# Tuning an antibody Fv against a VOC family protein

The Fv covered a patch made of one side of a helix, neighboring strands and several loops, with both charged and hydrophobic side chains. This surface belonged to a VOC family protein from Nitrososphaerota, possibly just one domain of it. All structures here were modeled, and every verdict on binding was a prediction from those models rather than a measurement.

Target: MPRISYLDFSAEDPERAVNFYNKVFGWQINKWEGPMEYWEIKTGEANELGIDGGLSKRDRIGQWITPFINVTSADQYTSKIEAGGGRIIQPKTAIPGIGYTLLFKDTESNTIGLFEENKNAK

Starting Fv: VH: QVQLQESGPGLVKPSETLSLTCTVSGSSLSQYAWHWVRQPPGKGLEGLGVITYSDRAFYNSALMSRVTISKDNSKSQVSLKMSSLTAADTAVYYCARDNGDFGLDVWGQGTTVTVSS VL: DIQMTQSPSSLSASLGDRVTISCSASQGISGDLNWYQQKPDGTVKLLIYYASNLESGVPSRFSGSGSGTDYTLTISSLQPEDIATYYCQQSFTYRATFGGGTKLEIK

A model of the two together, with the target as the first chain:
């Protein structure tokens, strides 16, 4: 069953945001060693109720917080989203070694992500 | 460098079917949606429709009975067909690439179509 | 379909003037609005996407603002190369619609 499993924060000043959430809530926020500028957010232990996330520099005015829905296949949901009245705004994109992401607008113009885990993604 | 080039007949007769092709170079067809837009002489831009990532087409409500948009990924081509032409269909026809939240970021130069007996 | 109303339909201004162009949607479009420049030769270019984001290579004298139903394009200091017709376009749905255009001329 597809569930929201990840929140992607955007920030004008990522280091300022990192410091804020670490100081106020004790979140572990570490810069990702991958090919793009990104911070991984761990909000608690694996057995605690909660959602982990990430953070990146805002790349356009109006970018906010993007919830990600885990799916087994982003391709299967592309057609369902469009048939349901949504719009794809960033097609399926590989994060090498991790999986695939896709961004869409729902009928209310909220930006929502899909994540398909796949360790063979290239 | 991404380039879009419209091609087709410049002169067509009333009641015939217009067939235009947009040839795309420097860009994947499947990673974007693709629009057709026209402009009658002295008038504004009018969207005709779009073919999306899932190969669905959405059309201008006033024209949807006469317009078909399709694409051929292997030829890097997006096509427009419009049936039952009248003089009111005389226009410059453009294709454009839809980059989601980033707008229609690449446009063709346009092709002029005149509908005249 | 969502109707886009653009005003004025034409505008005369002097070089160096601040120019504003308005666009109104028949319903809220949540900032899914783009602005295009069409030069006299028919060439169309994207200027502003998602209401207020400047496309790469567009001079910083161009800016966009607005929310809900009402949006504005501003040229802070008119230059000779800015003589063109300007269009707004909503992307709230796949059935994109355009404003009627604003023809910008030199006084």
């Amino acid at each position: 069953m597809p569930r929201i499993s990840y929140l992607d924060f955007s920030a004008e000043d990522p280091e300022r945001a990192v410091n804020f959430y670490n100081k106020v809530f004790g979140w572990q926020i570490n810069k990702w060693e991958g090919p793009m500028e990104y911070w991984e957010i761990k909000t608690g232990e694996a057995n605690e109720l909660g959602i982990d996330g990430g953070l990146s520099k805002r790349d356009r005015i109006g970018q906010w917080i993007t919830p990600f829905i885990n799916v087994t296949s982003a391709d299967q949901y592309t057609s369902k989203i469009e048939a349901g009245g949504g719009r794809i705004i960033q097609p399926k994109t590989a994060i090498p070694g991790i999986g695939y992401t896709l961004l869409f607008k729902d009928t209310e113009s909220n930006t929502i992500g899909l994540f398909e885990e796949n360790k063979n993604a290239k | 460098q991404v380039q879009l080039q419209e091609s087709g007949p410049g002169l067509v007769k009333p009641s015939e079917t217009l067939s235009l092709t947009c040839t795309v170079s420097g860009s994947s067809l499947s990673q974007y949606a693709w629009h057709w837009v026209r402009q009658p002489p002295g008038k504004g831009l009018e969207g005709l429709g779009v073919i999306t990532y899932s190969d669905r087409a959405f059309y201008n409500s006033a024209l949807m009975s006469r317009v078909t948009i399709s694409k051929d990924n292997s030829k890097s081509q997006v096509s427009l067909k419009m049936s039952s032409l009248t003089a009111a269909d005389t226009a410059v026809y453009y294709c454009a690439r839809d980059n989601g939240d980033f707008g229609l970021d690449v446009w063709g130069q346009g092709t002029t179509v005149t509908v005249s007996s | 379909d969502i109707q886009m109303t653009q005003s004025p339909s034409s505008l005369s201004a002097s070089l160096g003037d601040r120019v504003t162009i308005s666009c109104s949607a028949s319903q809220g479009i949540s900032g899914d609005l783009n602005w295009y420049q069409q030069k006299p030769d028919g060439t169309v270019k994207l200027l502003i996407y998602y209401a207020s984001n400047l496309e790469s290579g567009v001079p910083s004298r161009f800016s966009g603002s607005g929310s809900g139903t009402d949006y504005t394009l501003t040229i802070s200091s008119l230059q000779p190369e800015d003589i063109a017709t300007y269009y707004c376009q909503q992307s709230f749905t796949y059935r994109a619609t355009f404003g009627g255009g604003t023809k910008l001329e030199i006084k």

Numbering runs sequentially along each chain. Antibody residues are marked VH or VL, and unmarked residues belong to the target. Each trial was compared with the parent sequence, the best design up to that point.

## Trial 1: VL 50

Glutamine in place of VL Tyr50, in CDR-L2, was favored by the calculation and entered the parent sequence. The tyrosine had rested against Gly62 and hydrogen-bonded to Lys105, whereas glutamine only grazed Lys105. These contacts did not explain the gain.

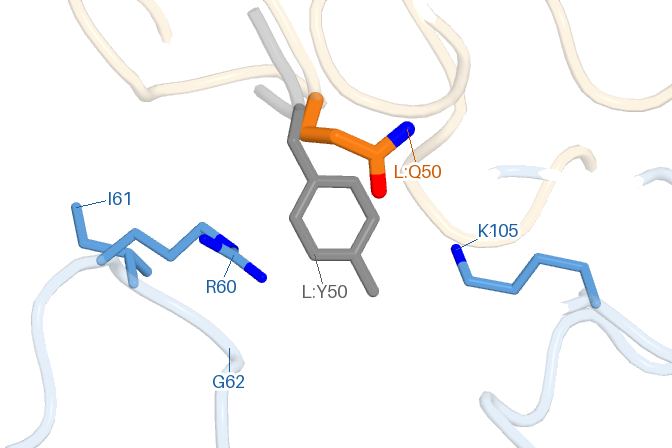
Glutamine in place of VL Tyr50 near Gly62 and Lys105, with the old side chain gray, the new one orange and target residues blue. Only one of the repeated predictions is pictured each time, with dashes for its possible hydrogen bonds; only those that persist from model to model count as bonds in the text.

## Trial 2: VH 54 and VL 52

Aspartate in place of VH Ser54 (CDR-H2), with phenylalanine in place of VL Ser52 (CDR-L2), underperformed in silico. The phenylalanine gained packing on Ile61, but the aspartate put a negative charge beside Glu82, the serine's former hydrogen-bond partner. VH Thr52 also lost hold of Glu82. Repulsion was a plausible cause, though neither swap was tested alone.

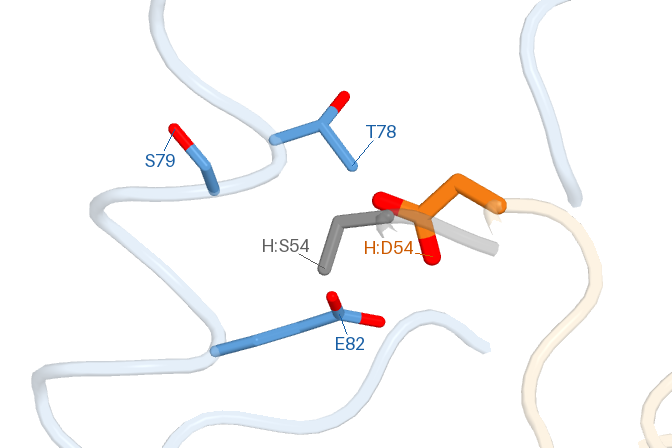
Aspartate in place of VH Ser54, beside Ser79 and Glu82.

## Trial 3: VH 100

Aspartate in place of VH Gly100, in CDR-H3, was predicted to be very harmful. The glycine had lain lightly against Ile88 and Ile89, and the variant could not be placed reliably on the target. A charged side chain probably fitted poorly so near this hydrophobic strand.

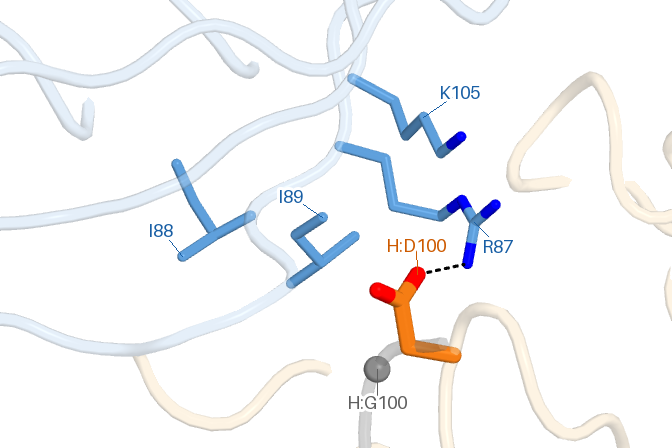
Aspartate in place of VH Gly100, near Ile88 and Ile89.

## Trial 4: VL 30 and VL 94

Threonine in place of VL Ser30 (CDR-L1) and glycine in place of VL Tyr94 (CDR-L3) were together far inferior by the score. Threonine added a hydrogen bond to Ser109. However, the tyrosine had packed against Glu82 and Arg87 while hydrogen-bonding to Glu82 and the Ile88 backbone, and glycine merely brushed Arg87. Losing that bridge between helix and strand was the likelier problem.

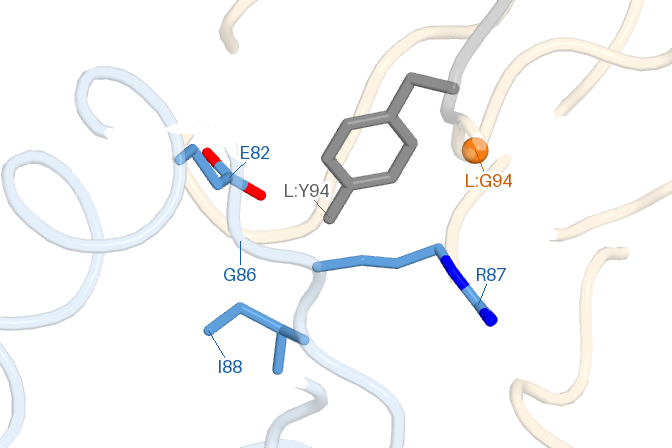
Glycine in place of VL Tyr94, with Glu82, Arg87 and Ile88.

## Trial 5: VL 32

Glutamate in place of VL Asp32, in CDR-L1, was predicted to be harmless but no improvement, so the parent sequence stood. Both acids formed salt bridges with Arg87 and Lys105 and a hydrogen bond to Ser109. The site apparently tolerated extra length when the charge was kept.

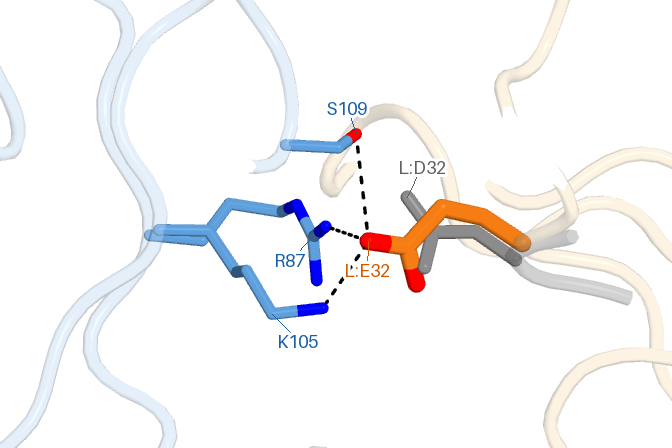
Glutamate in place of VL Asp32, facing Arg87, Lys105 and Ser109.

## Trial 6: VH 53

The calculation strongly disfavored aspartate in place of VH Tyr53, in CDR-H2. The ring had packed on Ile88 and Pro91, and no trustworthy complex emerged for the variant. A carboxylate was presumably costly to bury against those nonpolar residues.

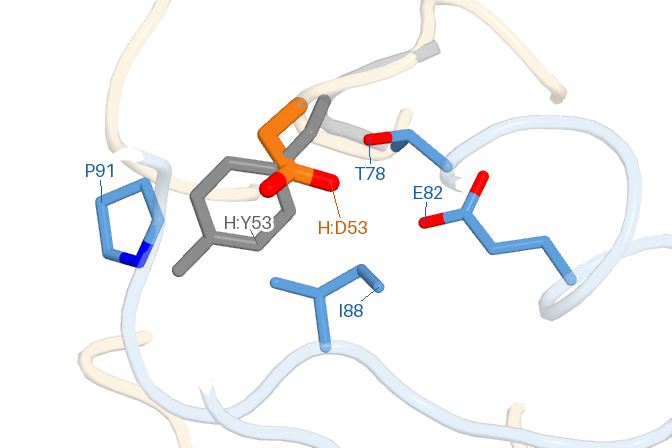
Aspartate in place of VH Tyr53, overlaid on the earlier design's pose near Glu82, Ile88 and Pro91.

## Trial 7: VH 56 and VL 94

Isoleucine in place of VH Arg56 (CDR-H2), with arginine in place of VL Tyr94, badly underperformed in silico. Isoleucine gave up the hydrogen bond to Ser79 and the packing on Ala83. The new arginine reached the backbone of Glu82 and Gly86 but lacked the tyrosine's bond to Ile88. Either swap could have loosened the grip around the helix.

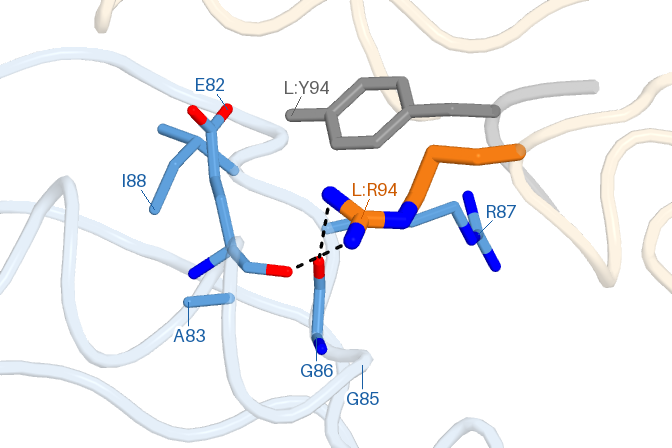
Arginine in place of VL Tyr94, among Glu82, Gly86, Arg87 and Ile88.

## Trial 8: VH 31 and VL 50

Arginine in place of VH Gln31 (CDR-H1), with tryptophan in place of VL Gln50, outperformed the parent sequence in silico, and both were carried forward. Arginine kept the packing on Pro91, and its longer reach added hydrogen bonds to Thr93 and the Lys92 backbone. Tryptophan spread over Gly62 and Gln63, where glutamine had not packed. The credit could not be divided between them.

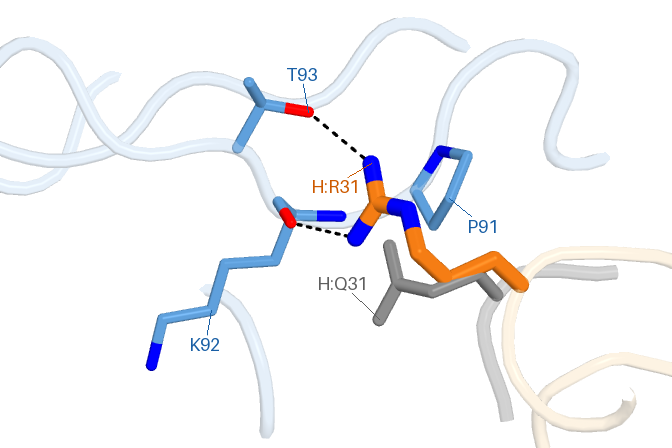
Arginine in place of VH Gln31, alongside Pro91, Lys92 and Thr93.

## Trial 9: VL 93

Asparagine in place of VL Thr93, in CDR-L3, came out level by the score and was not kept. Both small polar residues only skimmed Arg87, suggesting that little depended on this side chain.

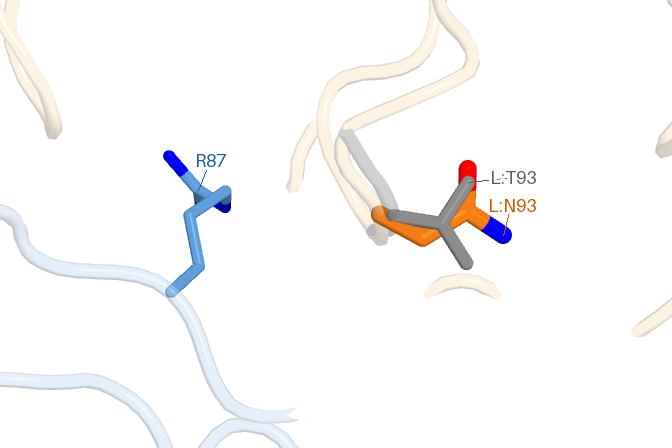
Asparagine in place of VL Thr93, next to Arg87.

## Trial 10: VH 53 and VL 93

Valine in place of VH Tyr53, with asparagine in place of VL Thr93, was neither favored nor disfavored by the calculation, and the parent sequence stayed. Valine lost Pro91 but still packed on Ile88, while asparagine again skimmed Arg87. Given the aspartate result, VH 53 seemed to need nonpolar character more than a ring.

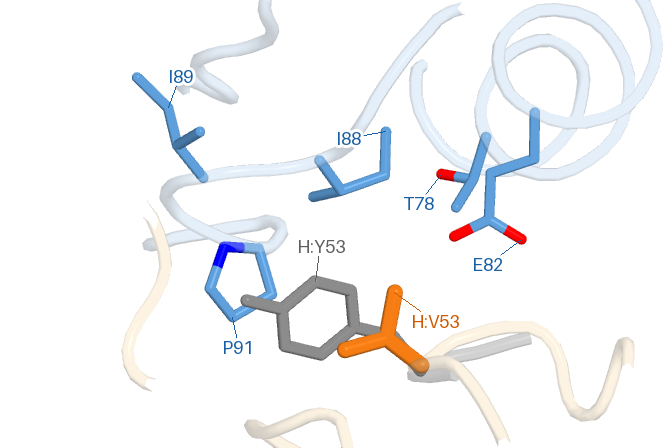
Valine in place of VH Tyr53, near Ile88 and Pro91.

## Trial 11: VL 30

Aspartate in place of VL Ser30 was far inferior by the score. Serine had made only glancing contact with Glu108 and Ser109, and aspartate packed on Ser109. That did not account for the drop, although an acid near Glu108 may have been repelled.

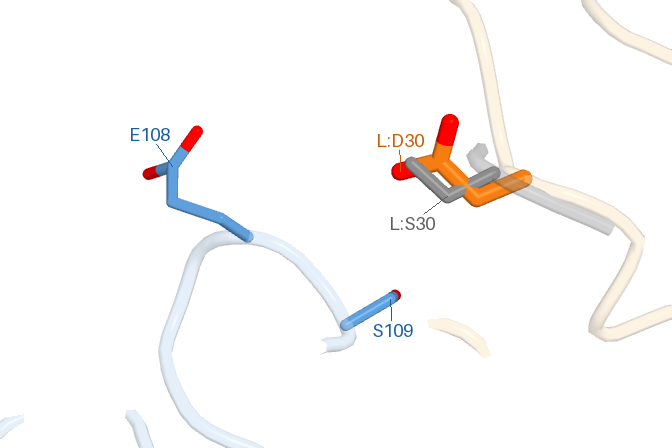
Aspartate in place of VL Ser30, by Glu108 and Ser109.

## Trial 12: VH 54 and VL 49

Phenylalanine in place of VH Ser54, with threonine in place of framework residue VL Tyr49, was heavily disfavored by the calculation. The serine had hydrogen-bonded to Glu82 and the tyrosine had leaned on Arg60. The variant's binding geometry was uncertain, so crowding at the helix and lost support for Arg60 both remained possible causes.

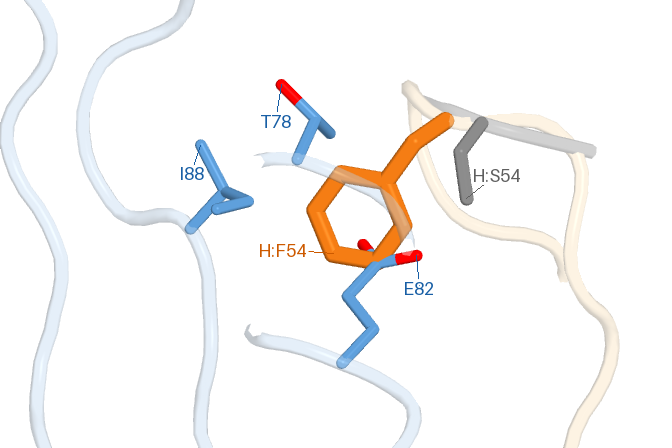
Phenylalanine in place of VH Ser54, overlaid on the earlier design's pose near Thr78, Glu82 and Ile88.

## Trial 13: VH 102 and VL 92

Methionine in place of VH Phe102 (CDR-H3) and glutamate in place of VL Phe92 (CDR-L3) were jointly predicted to be very harmful. Methionine hardly reached Arg60, where the ring had packed. Glutamate hydrogen-bonded to Ser109, but the earlier packing there and the backbone bond to Arg87 disappeared. VH Arg31 also lost its contacts while new backbone bonds formed elsewhere, suggesting that the Fv had shifted.

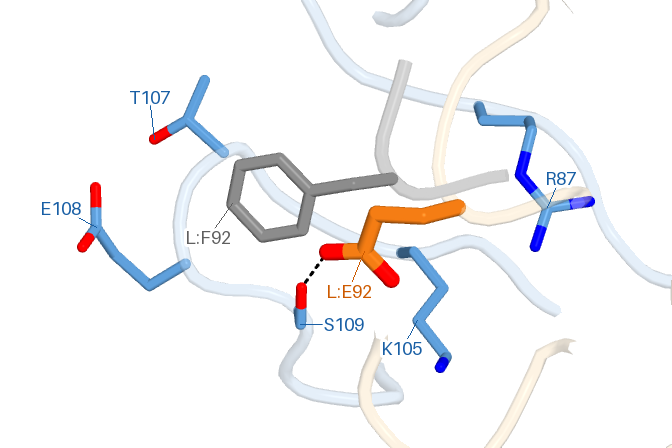
Glutamate in place of VL Phe92, with Arg87, Glu108 and Ser109.

## Trial 14: VL 32

Tyrosine in place of VL Asp32 underperformed by a wide margin in silico. The aspartate had paired with Arg87 and hydrogen-bonded to Ser109, and the variant had no dependable pose. Since glutamate had been tolerated, lost charge, added bulk or both were probably responsible.

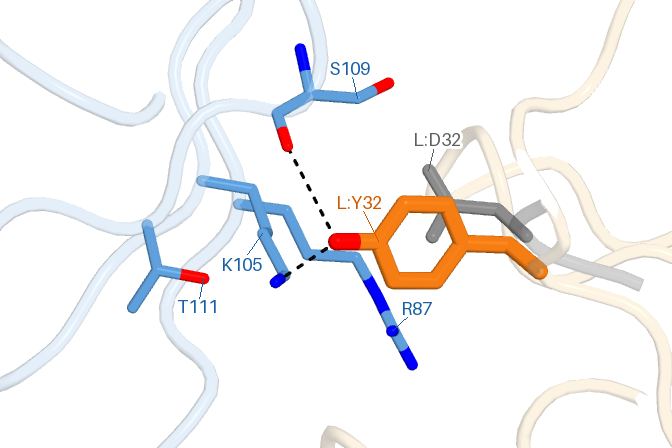
Tyrosine in place of VL Asp32, near Arg87, Lys105 and Ser109.

## Trial 15: VH 53 and VH 102

Valine in place of VH Tyr53, with glutamate in place of VH Phe102, was superior by the score, and both joined the parent sequence. Valine again held Ile88 without Pro91, while glutamate turned packing on Arg60 into a salt bridge. VL Trp50 lost contact with Gln63. Valine's neutral showing in trial 10 pointed to the new charge pair as the likely benefit, though glutamate was never tested alone.

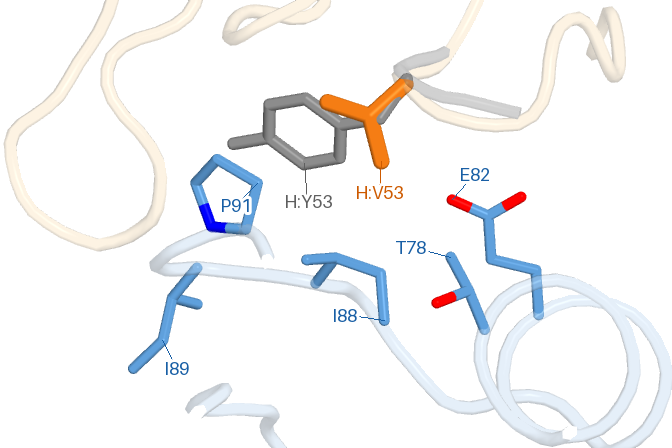
Valine in place of VH Tyr53, with Ile88, Ile89 and Pro91.

## Trial 16: VL 92

On its own, glutamate in place of VL Phe92 was disfavored by the calculation. It again traded packing on Ser109 and the backbone bond to Arg87 for a hydrogen bond to Ser109. That exchange appeared to be a poor one and may have contributed to the drop in trial 13.

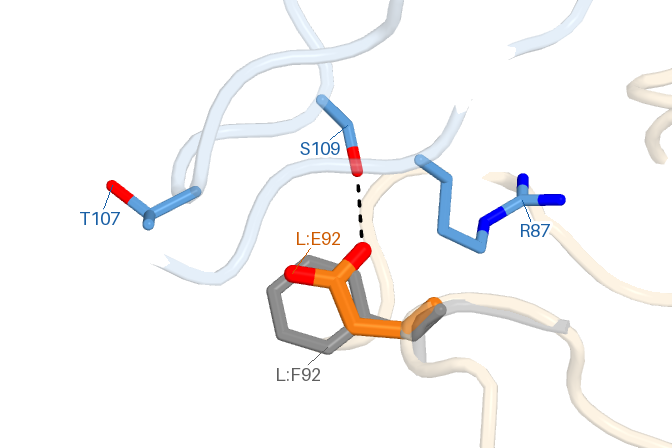
Glutamate in place of VL Phe92, near Arg87, Thr107 and Ser109.

## Trial 17: VH 101

Glycine in place of VH Asp101, in CDR-H3, was predicted to be harmful. Aspartate had formed a salt bridge with Arg60 and packed on Ile89 and Lys105, whereas glycine made no lasting contact. The neighboring VH Glu102 apparently could not compensate.

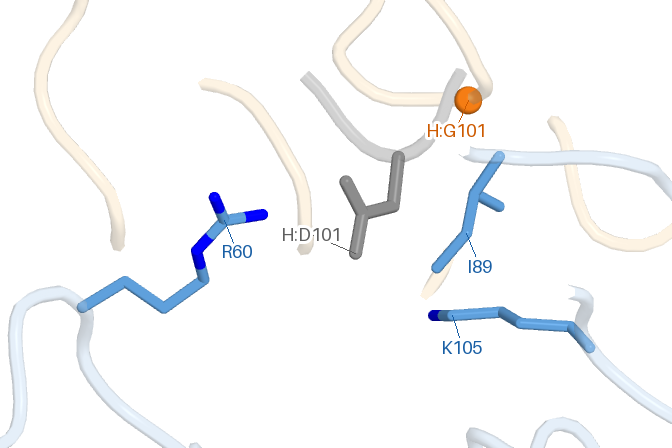
Glycine in place of VH Asp101, with Arg60, Ile89 and Lys105.

## The best design and what the target wanted

The best design came from trial 15 and carried VH Arg31, VH Val53, VH Glu102 and VL Trp50. It was far superior to the start by the score, with a confidently modeled interface.

Final Fv: VH: QVQLQESGPGLVKPSETLSLTCTVSGSSLSRYAWHWVRQPPGKGLEGLGVITVSDRAFYNSALMSRVTISKDNSKSQVSLKMSSLTAADTAVYYCARDNGDEGLDVWGQGTTVTVSS VL: DIQMTQSPSSLSASLGDRVTISCSASQGISGDLNWYQQKPDGTVKLLIYWASNLESGVPSRFSGSGSGTDYTLTISSLQPEDIATYYCQQSFTYRATFGGGTKLEIK

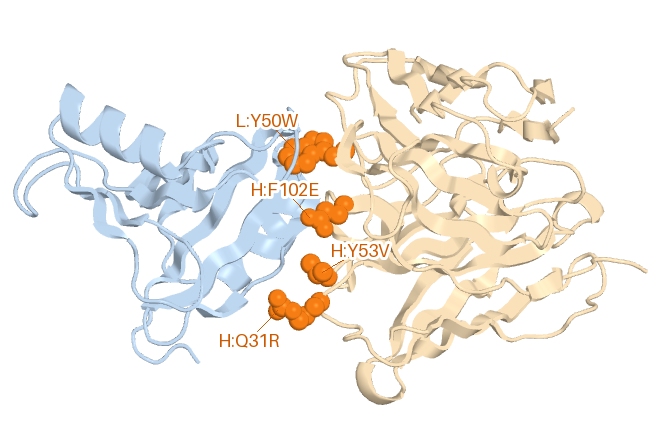
The final complex, with the target pale blue, the Fv pale orange and side chains that differ from the start as orange spheres.

The predictions favored acids facing the target's basic residues: VH Asp101 and VH Glu102 at Arg60, and aspartate or glutamate at VL 32 for Arg87. Around the helix, they favored keeping small hydroxyl residues at VH 52 and VH 54 for Glu82, VH Arg56 for Ser79, and VL Tyr94 linking Glu82 to Ile88.

Ile88 suited a hydrophobic partner at VH 53, and Ser109 suited the ring of VL Phe92. At the edges, VH Arg31 reaching Thr93 and VL Trp50 covering Gly62 were favored as a pair.

The calculations argued against acids near Ile88 (VH 53 and VH 100), around Glu108 and Ser109 (VL 30 and VL 92), and probably beside Glu82 (VH 54). They also disfavored tyrosine at VL 32 and glycine at VH 101, each of which removed an acid from a salt bridge.